An arginine in a loop just beyond a helix marks this site on a RelE/StbE family toxin, a type II toxin-antitoxin mRNA interferase from Lactobacillaceae. The binder is an antibody Fv. All structures and outcomes here are computed: plausible, but untested by experiment.

Target: MKVFKTKQFDKNFQKYVRSDGDKEKFIQALLILTDGRKLPKNEYHDHQLLHQRNGVRDFHLASDLVVVYYRIIEDRIEFLDVGPHSKVFKKFRKF

Starting design: VH: QVQLQQSGPEDVKPGASVKISCKASGYSITESNNLLNWVKQSPGKGLEWLAHIIDEDFPYYNPSLKSRATLTVDKSSSTVYLELRSLTSEDSSVYYCARTYRSYNKPDSTYWGQGTTVTVSS VL: DIVMTQTPSSLPVSLGDQASISCRSSQSLSLFSEYNFLEWYLQKPGQSPKLLIYKASNRASGVPDRFSGSGSGTDFTLKISRVEAEDLGIYYCFQGFLAPMTFGAGTKLELK

Folding the sequences together gives this model.
């Protein structure tokens, strides 16, 4: 398994993922994902993004803090962006 | 204070199973940010990570175990069990449990049990 | 699997010497520049391992300031500024980033 992240993800992580709790929740999510497991639905609300290529998903670190990532099972994870739902949603909606 | 108390030494024959325990005190084994790990050390050798469990629900096993291991959690006694099946002389080792607390901003910590010696002899 | 290459395998010293141990990983252990999934452990004869350094450069509680960790990404170093008798034993680097988690082969710090 390999883990990648975009420059946009790095930038926005520093900007939006500010609380200790949100950072810790992300580290836990990373561990679960890299173990090849699905994120717990009650905690992360993980789901596939409609109208995106297969494998693009998002999960929540907080009520208005969303991580978008791309996953190929047993191969790779790529973190694409993170931020408020409205900002992330605007970016990943199709026309 | 975090403490991990492991079960005593085991002498077993090839092909048998063993179930070793790791009782935690000073923290809840179901708390977030905690991983409980199992580590093997053969006589005169280095350390080999065997498995961990995130909470009580997500065990991960080193492929080197060849599906011969099972982790279980007993919440009521704060105890994690490692069962090893189909033992061979290569499984003769000291087995450690270790609790890792991992935090982005707070200090990380790892506390180790005293080790459990398993001897497999014919 | 992430391979952890630790050098040297044996490091003979005199008390009071500076000691330096290298650990190299086959993949980056960095998540953002400030978070490295790299730990250093000391195991003395007959004892369980003890955490010395977490996140590559942070001393664990109770660890003397003569121990320092440095590095990021794939290259990491543990230094002991003045070796004391209590520092003798086997040092391991460990990656906690990707399962299966892996240790280096160990470095035995011993008297000349």
């Amino acid at each position: 398994m390999k883990v990648f992240k975009t420059k946009q993800f790095d930038k926005n992580f520093q900007k939006y993922v500010r609380s200790d709790g949100d950072k810790e929740k992300f580290i836990q999510a990373l561990l679960i994902l890299t173990d090849g497991r699905k994120l717990p639905k009650n905690e992360y609300h993980d789901h596939q993004l409609l109208h995106q290529r297969n494998g693009v998903r998002d999960f929540h670190l907080a009520s208005d803090l969303v991580v978008v990532y791309y996953r190929i099972i047993e191969d790779r994870i790529e973190f694409l962006d993170v931020g408020p739902h409205s900002k992330v949603f605007k970016k990943f909606r199709k026309f | 204070q975090v403490q991990l108390q492991q079960s005593g030494p085991e002498d077993v024959k090839p092909g048998a199973s063993v179930k070793i325990s790791c009782k935690a005190s000073g923290y809840s084994i179901t708390e977030s940010n905690n991983l409980l790990n199992w580590v093997k050390q053969s006589p005169g050798k280095g350390l080999e990570w065997l498995a961990h469990i995130i909470d009580e629900d997500f065990p991960y096993y080193n492929p080197s175990l060849k599906s011969r291991a099972t982790l279980t959690v007993d919440k009521s006694s704060s105890t994690v069990y490692l069962e090893l099946r189909s033992l061979t002389s290569e499984d003769s080792s000291v087995y450690y449990c270790a609790r890792t607390y991992r935090s982005y901003n707070k200090p990380d910590s790892t506390y180790w049990g005293q080790g459990t010696t398993v001897t497999v002899s014919s | 699997d992430i391979v952890m290459t630790q050098t040297p395998s044996s490091l003979p010293v005199s008390l009071g010497d500076q000691a330096s141990i290298s650990c190299r990983s086959s993949q980056s252990l960095s998540l953002f520049s400030e978070y490295n999934f790299l730990e250093w452990y000391l195991q003395k004869p007959g004892q369980s391992p003890k955490l010395l350094i977490y996140k590559a450069s942070n001393r664990a509680s109770g660890v003397p300031d003569r121990f320092s960790g440095s590095g990021s990404g794939t290259d990491f170093t543990l230094k002991i500024s003045r070796v004391e008798a209590e520092d003798l034993g086997i040092y391991y680097c460990f990656q906690g980033f990707l399962a299966p988690m892996t240790f280096g082969a160990g470095t035995k710090l011993e008297l000349k």

Numbering is sequential along each chain. Binder residues carry VH or VL; all others are the target's.

## Candidate 1

Is binding preserved, improved or reduced by VH F58→Y with VL Q27→M? VH F58 rests on R37 and P40, while VL Q27 grazes M1 and K2.

Prediction: reduced. The tyrosine only brushes R37, and the methionine makes no lasting contact. The added hydroxyl may fit poorly against the target loop.

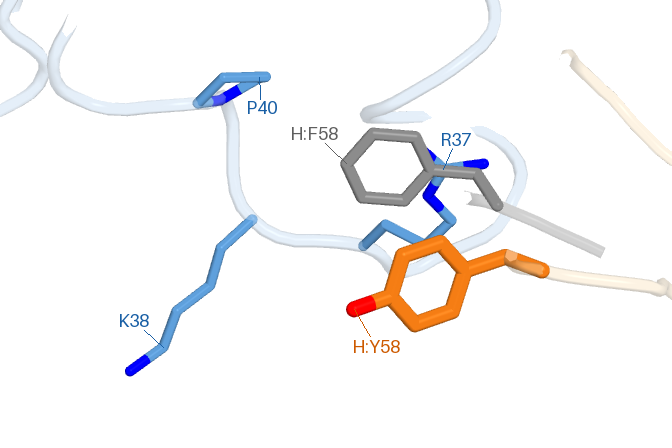
VH F58→Y near R37 and P40, with the old side chain gray, the new orange and target residues blue. The close-ups each come from a single predicted structure, whose polar contacts are dashed; the description keeps to bonds found in a majority of the models.

## Candidate 2

Is VH Y104→D with VL L98→N an upgrade? The tyrosine lies against K23 and I27, the leucine against T34.

Prediction: no, a large downgrade. No reliable binding arrangement emerges. Both substitutions give up nonpolar surface, and the aspartate may be repelled by D20 and E24.

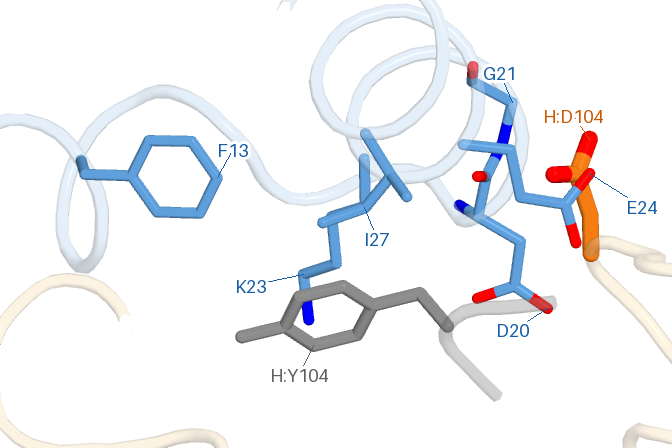
VH Y104→D near D20, K23 and I27, overlaid on the earlier pose.

## Candidate 3

Tighter or looser after VH L35→N and VH I54→L? Both original residues touch L31, and VH I54 also meets I32.

Prediction: looser. The asparagine finds no steady partner, the new leucine turns to R37, and VL F32 loses F9. Contacts gained elsewhere apparently fail to compensate.

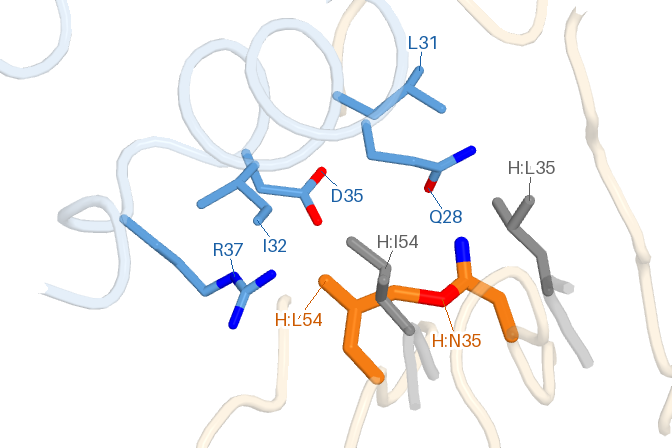
VH L35→N and VH I54→L near L31, I32 and R37.

## Candidate 4

Would VL Y35→V with VL F97→S raise or lower binding? These rings cover I27 and V3, respectively.

Prediction: lower it sharply, most likely. The model cannot place the binder with confidence. The smaller side chains probably leave those hydrophobic residues uncovered.

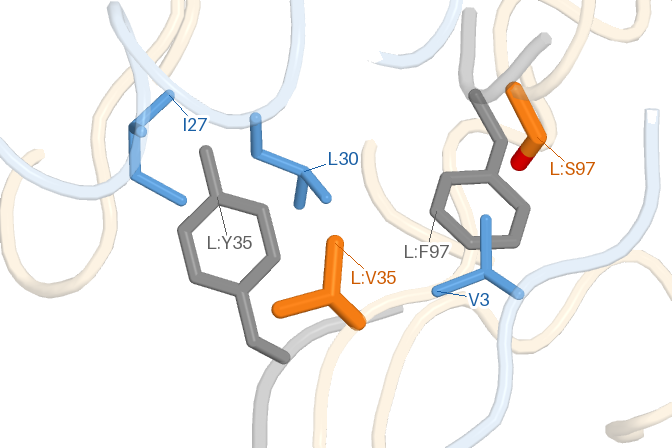
VL Y35→V and VL F97→S near V3, I27 and L30.

## Candidate 5

Do VH Y104→R and VL F37→Y leave binding better or worse? VH Y104 contacts K23 and I27; VL F37 contacts L30.

Prediction: much worse, with no dependable pose. A hydroxyl could be costly beside nonpolar L30, but this pair cannot separate its effect from the arginine's.

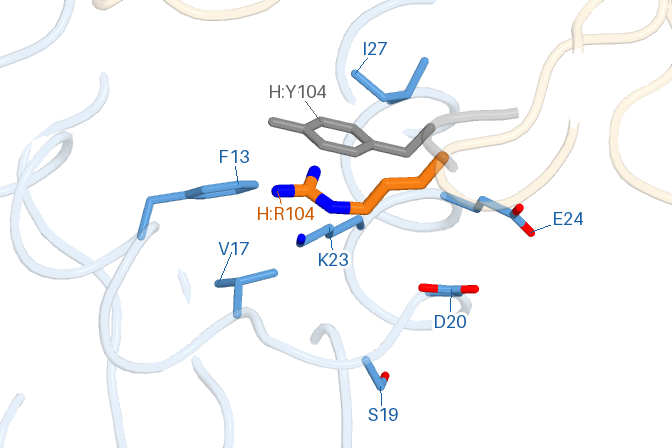
VH Y104→R near D20, K23 and E24, overlaid on the earlier pose.

## Candidate 6

Is the variant with VH I54→S and VH Y60→V a worse binder? The isoleucine sits on L31 and I32, the tyrosine on D35.

Prediction: no, it is better, and becomes the working design. The binder shifts, the serine hydrogen-bonds to R37, and the valine still touches D35. VH E56 gains a salt bridge to R37. Smaller side chains may let this loop settle against the charged patch.

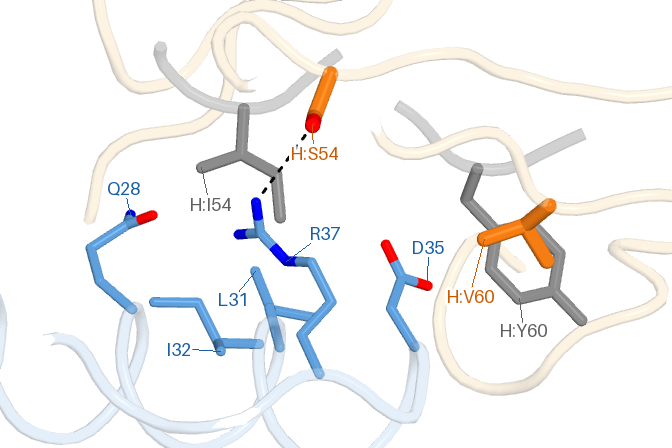
VH I54→S and VH Y60→V near L31, D35 and R37.

## Candidate 7

Do VH S54→E and VL F37→E preserve, improve or reduce binding? The serine hydrogen-bonds to R37, and the phenylalanine covers L30 and L31.

Prediction: greatly reduce it. The pose becomes uncertain. Burying a carboxylate against leucines probably costs more than any attraction to R37 repays.

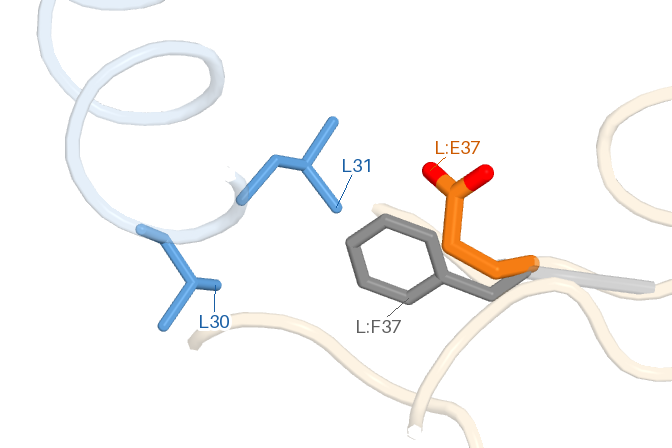
VL F37→E near L30 and L31, overlaid on the earlier pose.

## Candidate 8

Is VH Y104→R alone an upgrade? The tyrosine now spans D20, K23, E24 and I27, hydrogen-bonding with K23 and, through backbone, E24.

Prediction: yes, an upgrade, and it is carried forward. The arginine has no steady contact, so the gain is hard to explain, though VH R102 now reaches L31 and I32. This casts suspicion on VL F37→Y in candidate 5, albeit in a different background.

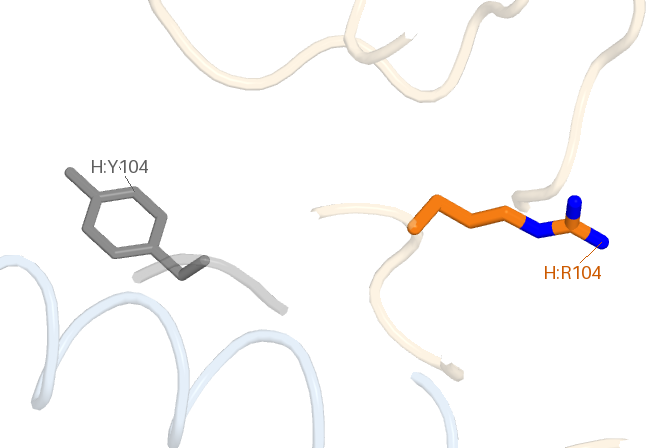
VH Y104→R, with the old binder overlaid on the new pose and no target residue close enough to draw.

## Candidate 9

Tighter or looser after VL G96→W and VL L98→V? The glycine just brushes L31, and the leucine rests on T34.

Prediction: far looser. Tryptophan meets L31 and valine keeps T34, but the binder moves, and VL L31 and VL F37 both lose I27. The bulky ring may wedge the surfaces apart.

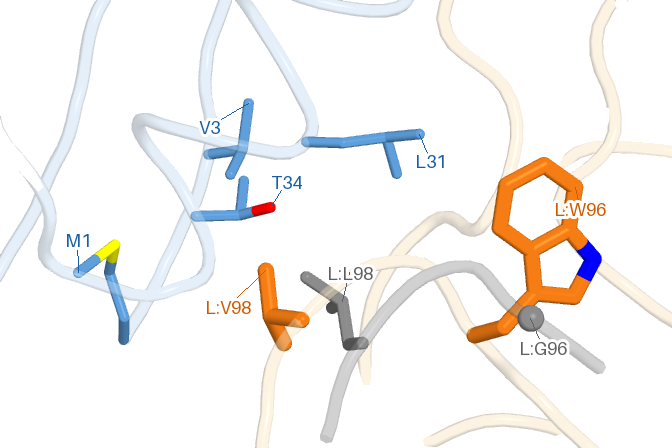
VL G96→W and VL L98→V near L31 and T34.

## Candidate 10

Should VH Y101→D with VL L98→W raise or lower binding? The tyrosine lies on Q28 and hydrogen-bonds to it; the leucine touches T34.

Prediction: lower it greatly. No convincing complex forms. Tryptophan may be too large beside T34, or the aspartate unwelcome near an acidic helix face.

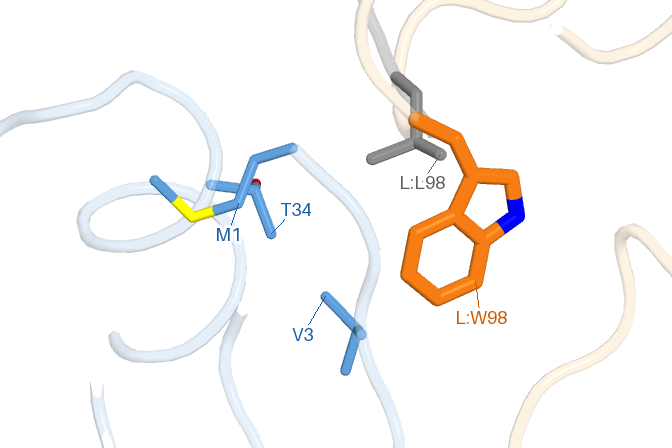
VL L98→W near M1, V3 and T34.

## Candidate 11

Better or worse with VH L35→F and VL F32→I? The leucine currently has no steady contact, while VL F32 meets F13 and F26.

Prediction: neither; binding looks about equal, and the working design stays. In a shifted pose, isoleucine keeps both aromatic partners and adds I27, while VH F35 skims D35 and R37. VH R104 gains a salt bridge to D20 but nears positive K23, so gains and losses may cancel.

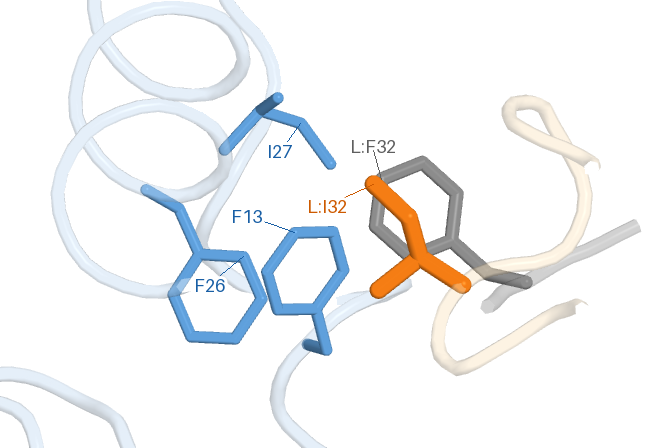
VL F32→I near F13, F26 and I27.

## Candidate 12

Is the variant with VH S103→P and VL F37→E a worse binder? The serine touches I27 and hydrogen-bonds with E24 and, through backbone, Q28. The phenylalanine covers I27 and L31.

Prediction: yes, far worse, with no trustworthy pose. Proline lacks both the hydroxyl and a backbone NH, and glutamate again faces hydrophobic residues. Either could be responsible.

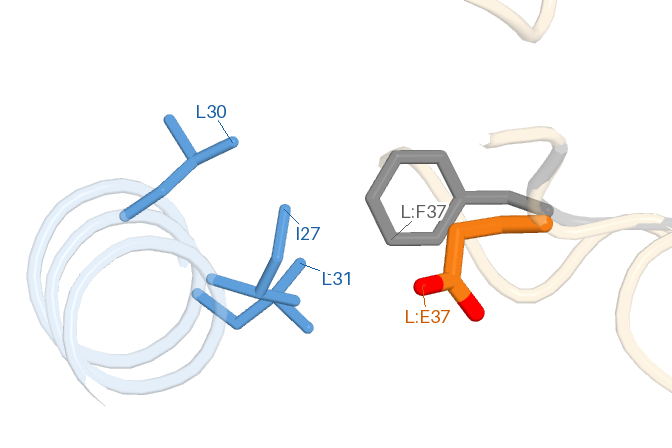
VL F37→E near I27, L30 and L31, overlaid on the earlier pose.

## Candidate 13

Is binding preserved, improved or reduced by VH S54→R with VH Y101→N? The serine now only grazes R37; the tyrosine hydrogen-bonds to Q28.

Prediction: reduced. The arginine pairs with D35 but sits close to R37, whose salt bridge with VH E56 disappears. The asparagine loses Q28. Repulsion between the arginines plausibly contributes.

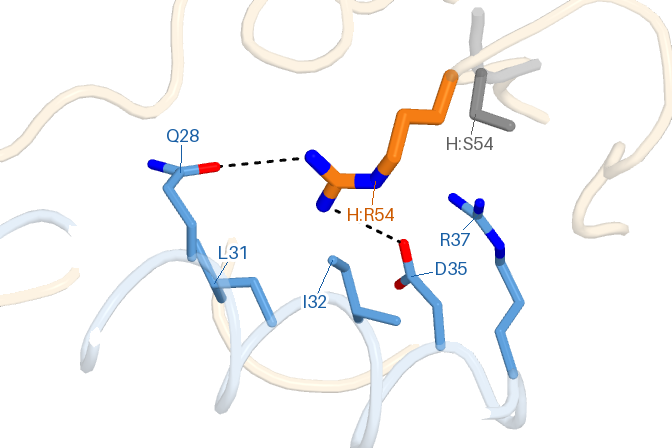
VH S54→R near D35 and R37.

## Candidate 14

Is VH E56→L with VH Y101→K an upgrade? The glutamate forms a salt bridge with R37, and the tyrosine holds Q28.

Prediction: no, more of a sidegrade, and it is not kept. Neither replacement makes steady contact, while VH R102 settles against Q28. Both original interactions therefore seem dispensable here.

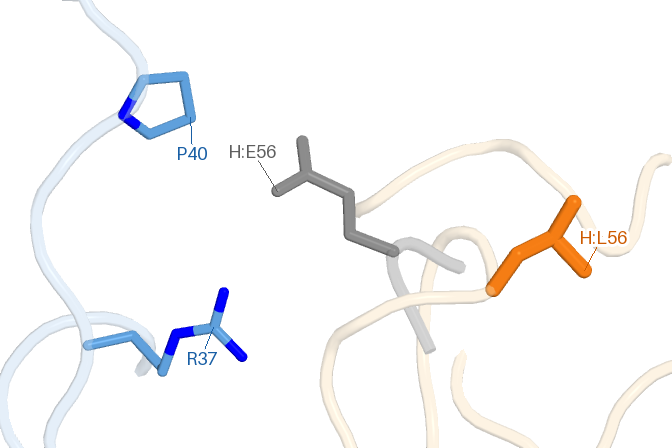
VH E56→L near R37 and P40.

## Candidate 15

Tighter or looser after VH L35→F and VH F58→H? The leucine has no regular partner, and VH F58 lies on G36 and R37.

Prediction: tighter, giving a new working design. The pose shifts, and VH F35 packs against D35. Histidine stays on R37 and hydrogen-bonds to the D35 backbone, while VH N33 gains a hydrogen bond to Q28. A compact polar ring may suit this loop, though the credit belongs to the pair.

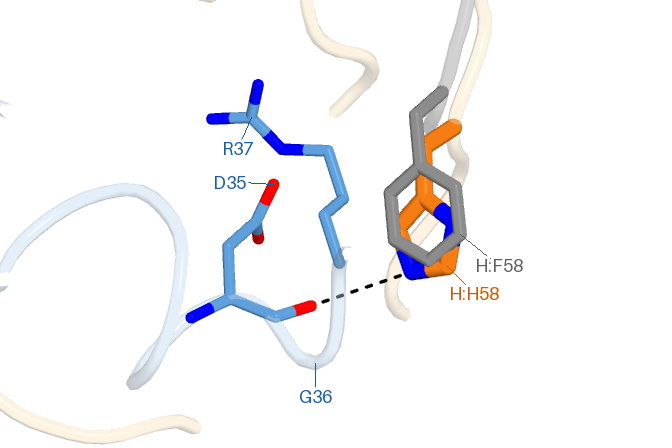
VH F58→H near D35, G36 and R37.

## Candidate 16

Would VL F32→Y with VL F97→E raise or lower binding? VL F32 now nestles among V3, K5, F9, F26, L30 and F79, and VL F97 touches V3.

Prediction: lower it steeply, most likely. The binder has no settled placement. Both substitutions bring polar groups to a largely hydrophobic surface, probably without partners to replace water.

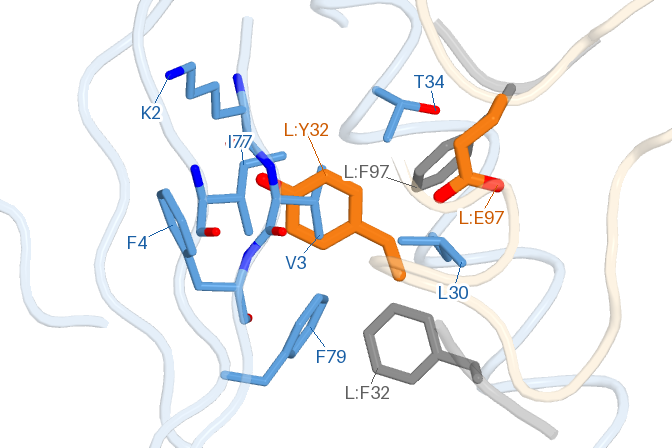
VL F32→Y and VL F97→E near V3, L30 and F79, overlaid on the earlier pose.

## Candidate 17

Does VH S109→T leave binding better or worse? The serine makes no lasting target contact.

Prediction: neither; it looks about equal, and serine stays. Threonine also misses the target, so its extra methyl presumably matters little.

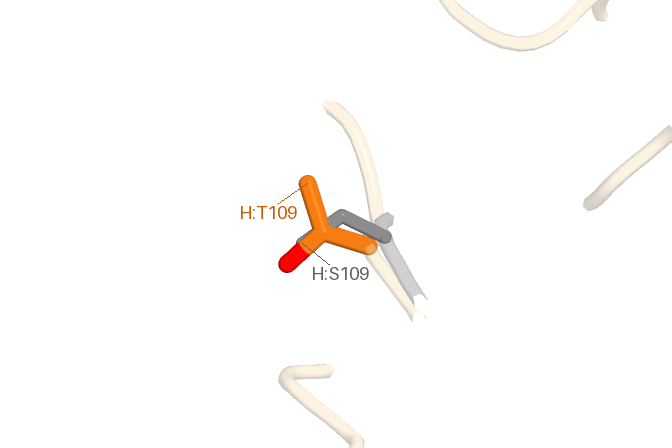
VH S109→T, with no target residue close enough to draw.

## Candidate 18

Is the variant with VH R102→Y and VL F32→I a worse binder? The arginine has a backbone hydrogen bond with Q28, and VL F32 fills the pocket around F9, F26 and F79.

Prediction: yes, it is worse. Tyrosine meets L31, but VH R102's former bond to Q28 and that of VH N33 are gone. Isoleucine touches F13, F26 and I27 instead of filling the pocket. It was tolerated in candidate 11, so either the newer pose depends more on the ring or the tyrosine is costly.

## The resulting design

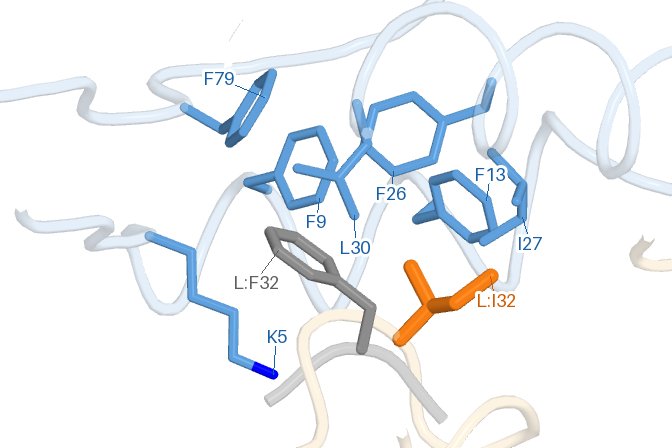
VL F32→I near F9, F13, F26 and F79.

Candidate 15 is the best overall, predicted to bind far better than the starting design. It carries VH L35→F, VH I54→S, VH F58→H, VH Y60→V and VH Y104→R, with VL unchanged.

Final design: VH: QVQLQQSGPEDVKPGASVKISCKASGYSITESNNFLNWVKQSPGKGLEWLAHISDEDHPVYNPSLKSRATLTVDKSSSTVYLELRSLTSEDSSVYYCARTYRSRNKPDSTYWGQGTTVTVSS VL: DIVMTQTPSSLPVSLGDQASISCRSSQSLSLFSEYNFLEWYLQKPGQSPKLLIYKASNRASGVPDRFSGSGSGTDFTLKISRVEAEDLGIYYCFQGFLAPMTFGAGTKLELK

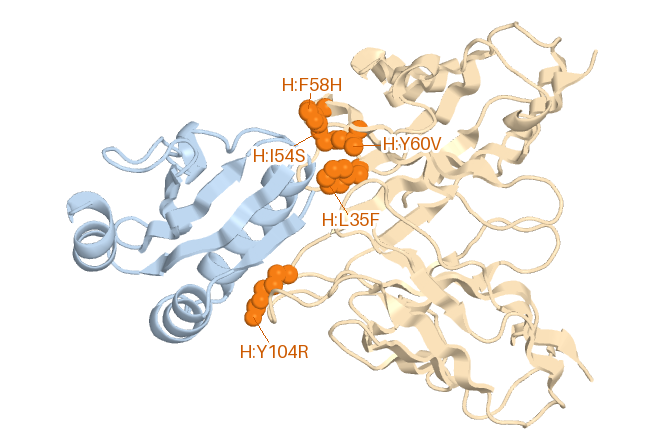
The final complex, with the target pale blue, the binder pale orange and changed side chains as orange spheres.

## What the predictions favor

The predictions favor hydrophobic cover from VL: phenylalanine at VL 32 in the pocket around F26 and F79, VL F37 on L30 and L31, VL Y35 on I27, VL F97 on V3, and VL L98 on T34. Polar or charged replacements here, and added bulk at VL 96 or 98, accompany large predicted losses, though always in paired substitutions.

Around D35 and R37, they favor small VH S54 and VH V60, with VH F35 for packing and VH H52 and VH H58 for hydrogen bonds. A charge at VH 54 appears best avoided, while the VH E56 salt bridge seems optional.

Along the helix, they favor arginine at VH 104, which reaches D20 in the final pose, and hydrogen bonds from VH N33, R102, S103 and N105 to D20, E24 and Q28. Aspartate at VH 101 or 104 and proline at VH 103 appear only in candidates predicted to bind much more weakly.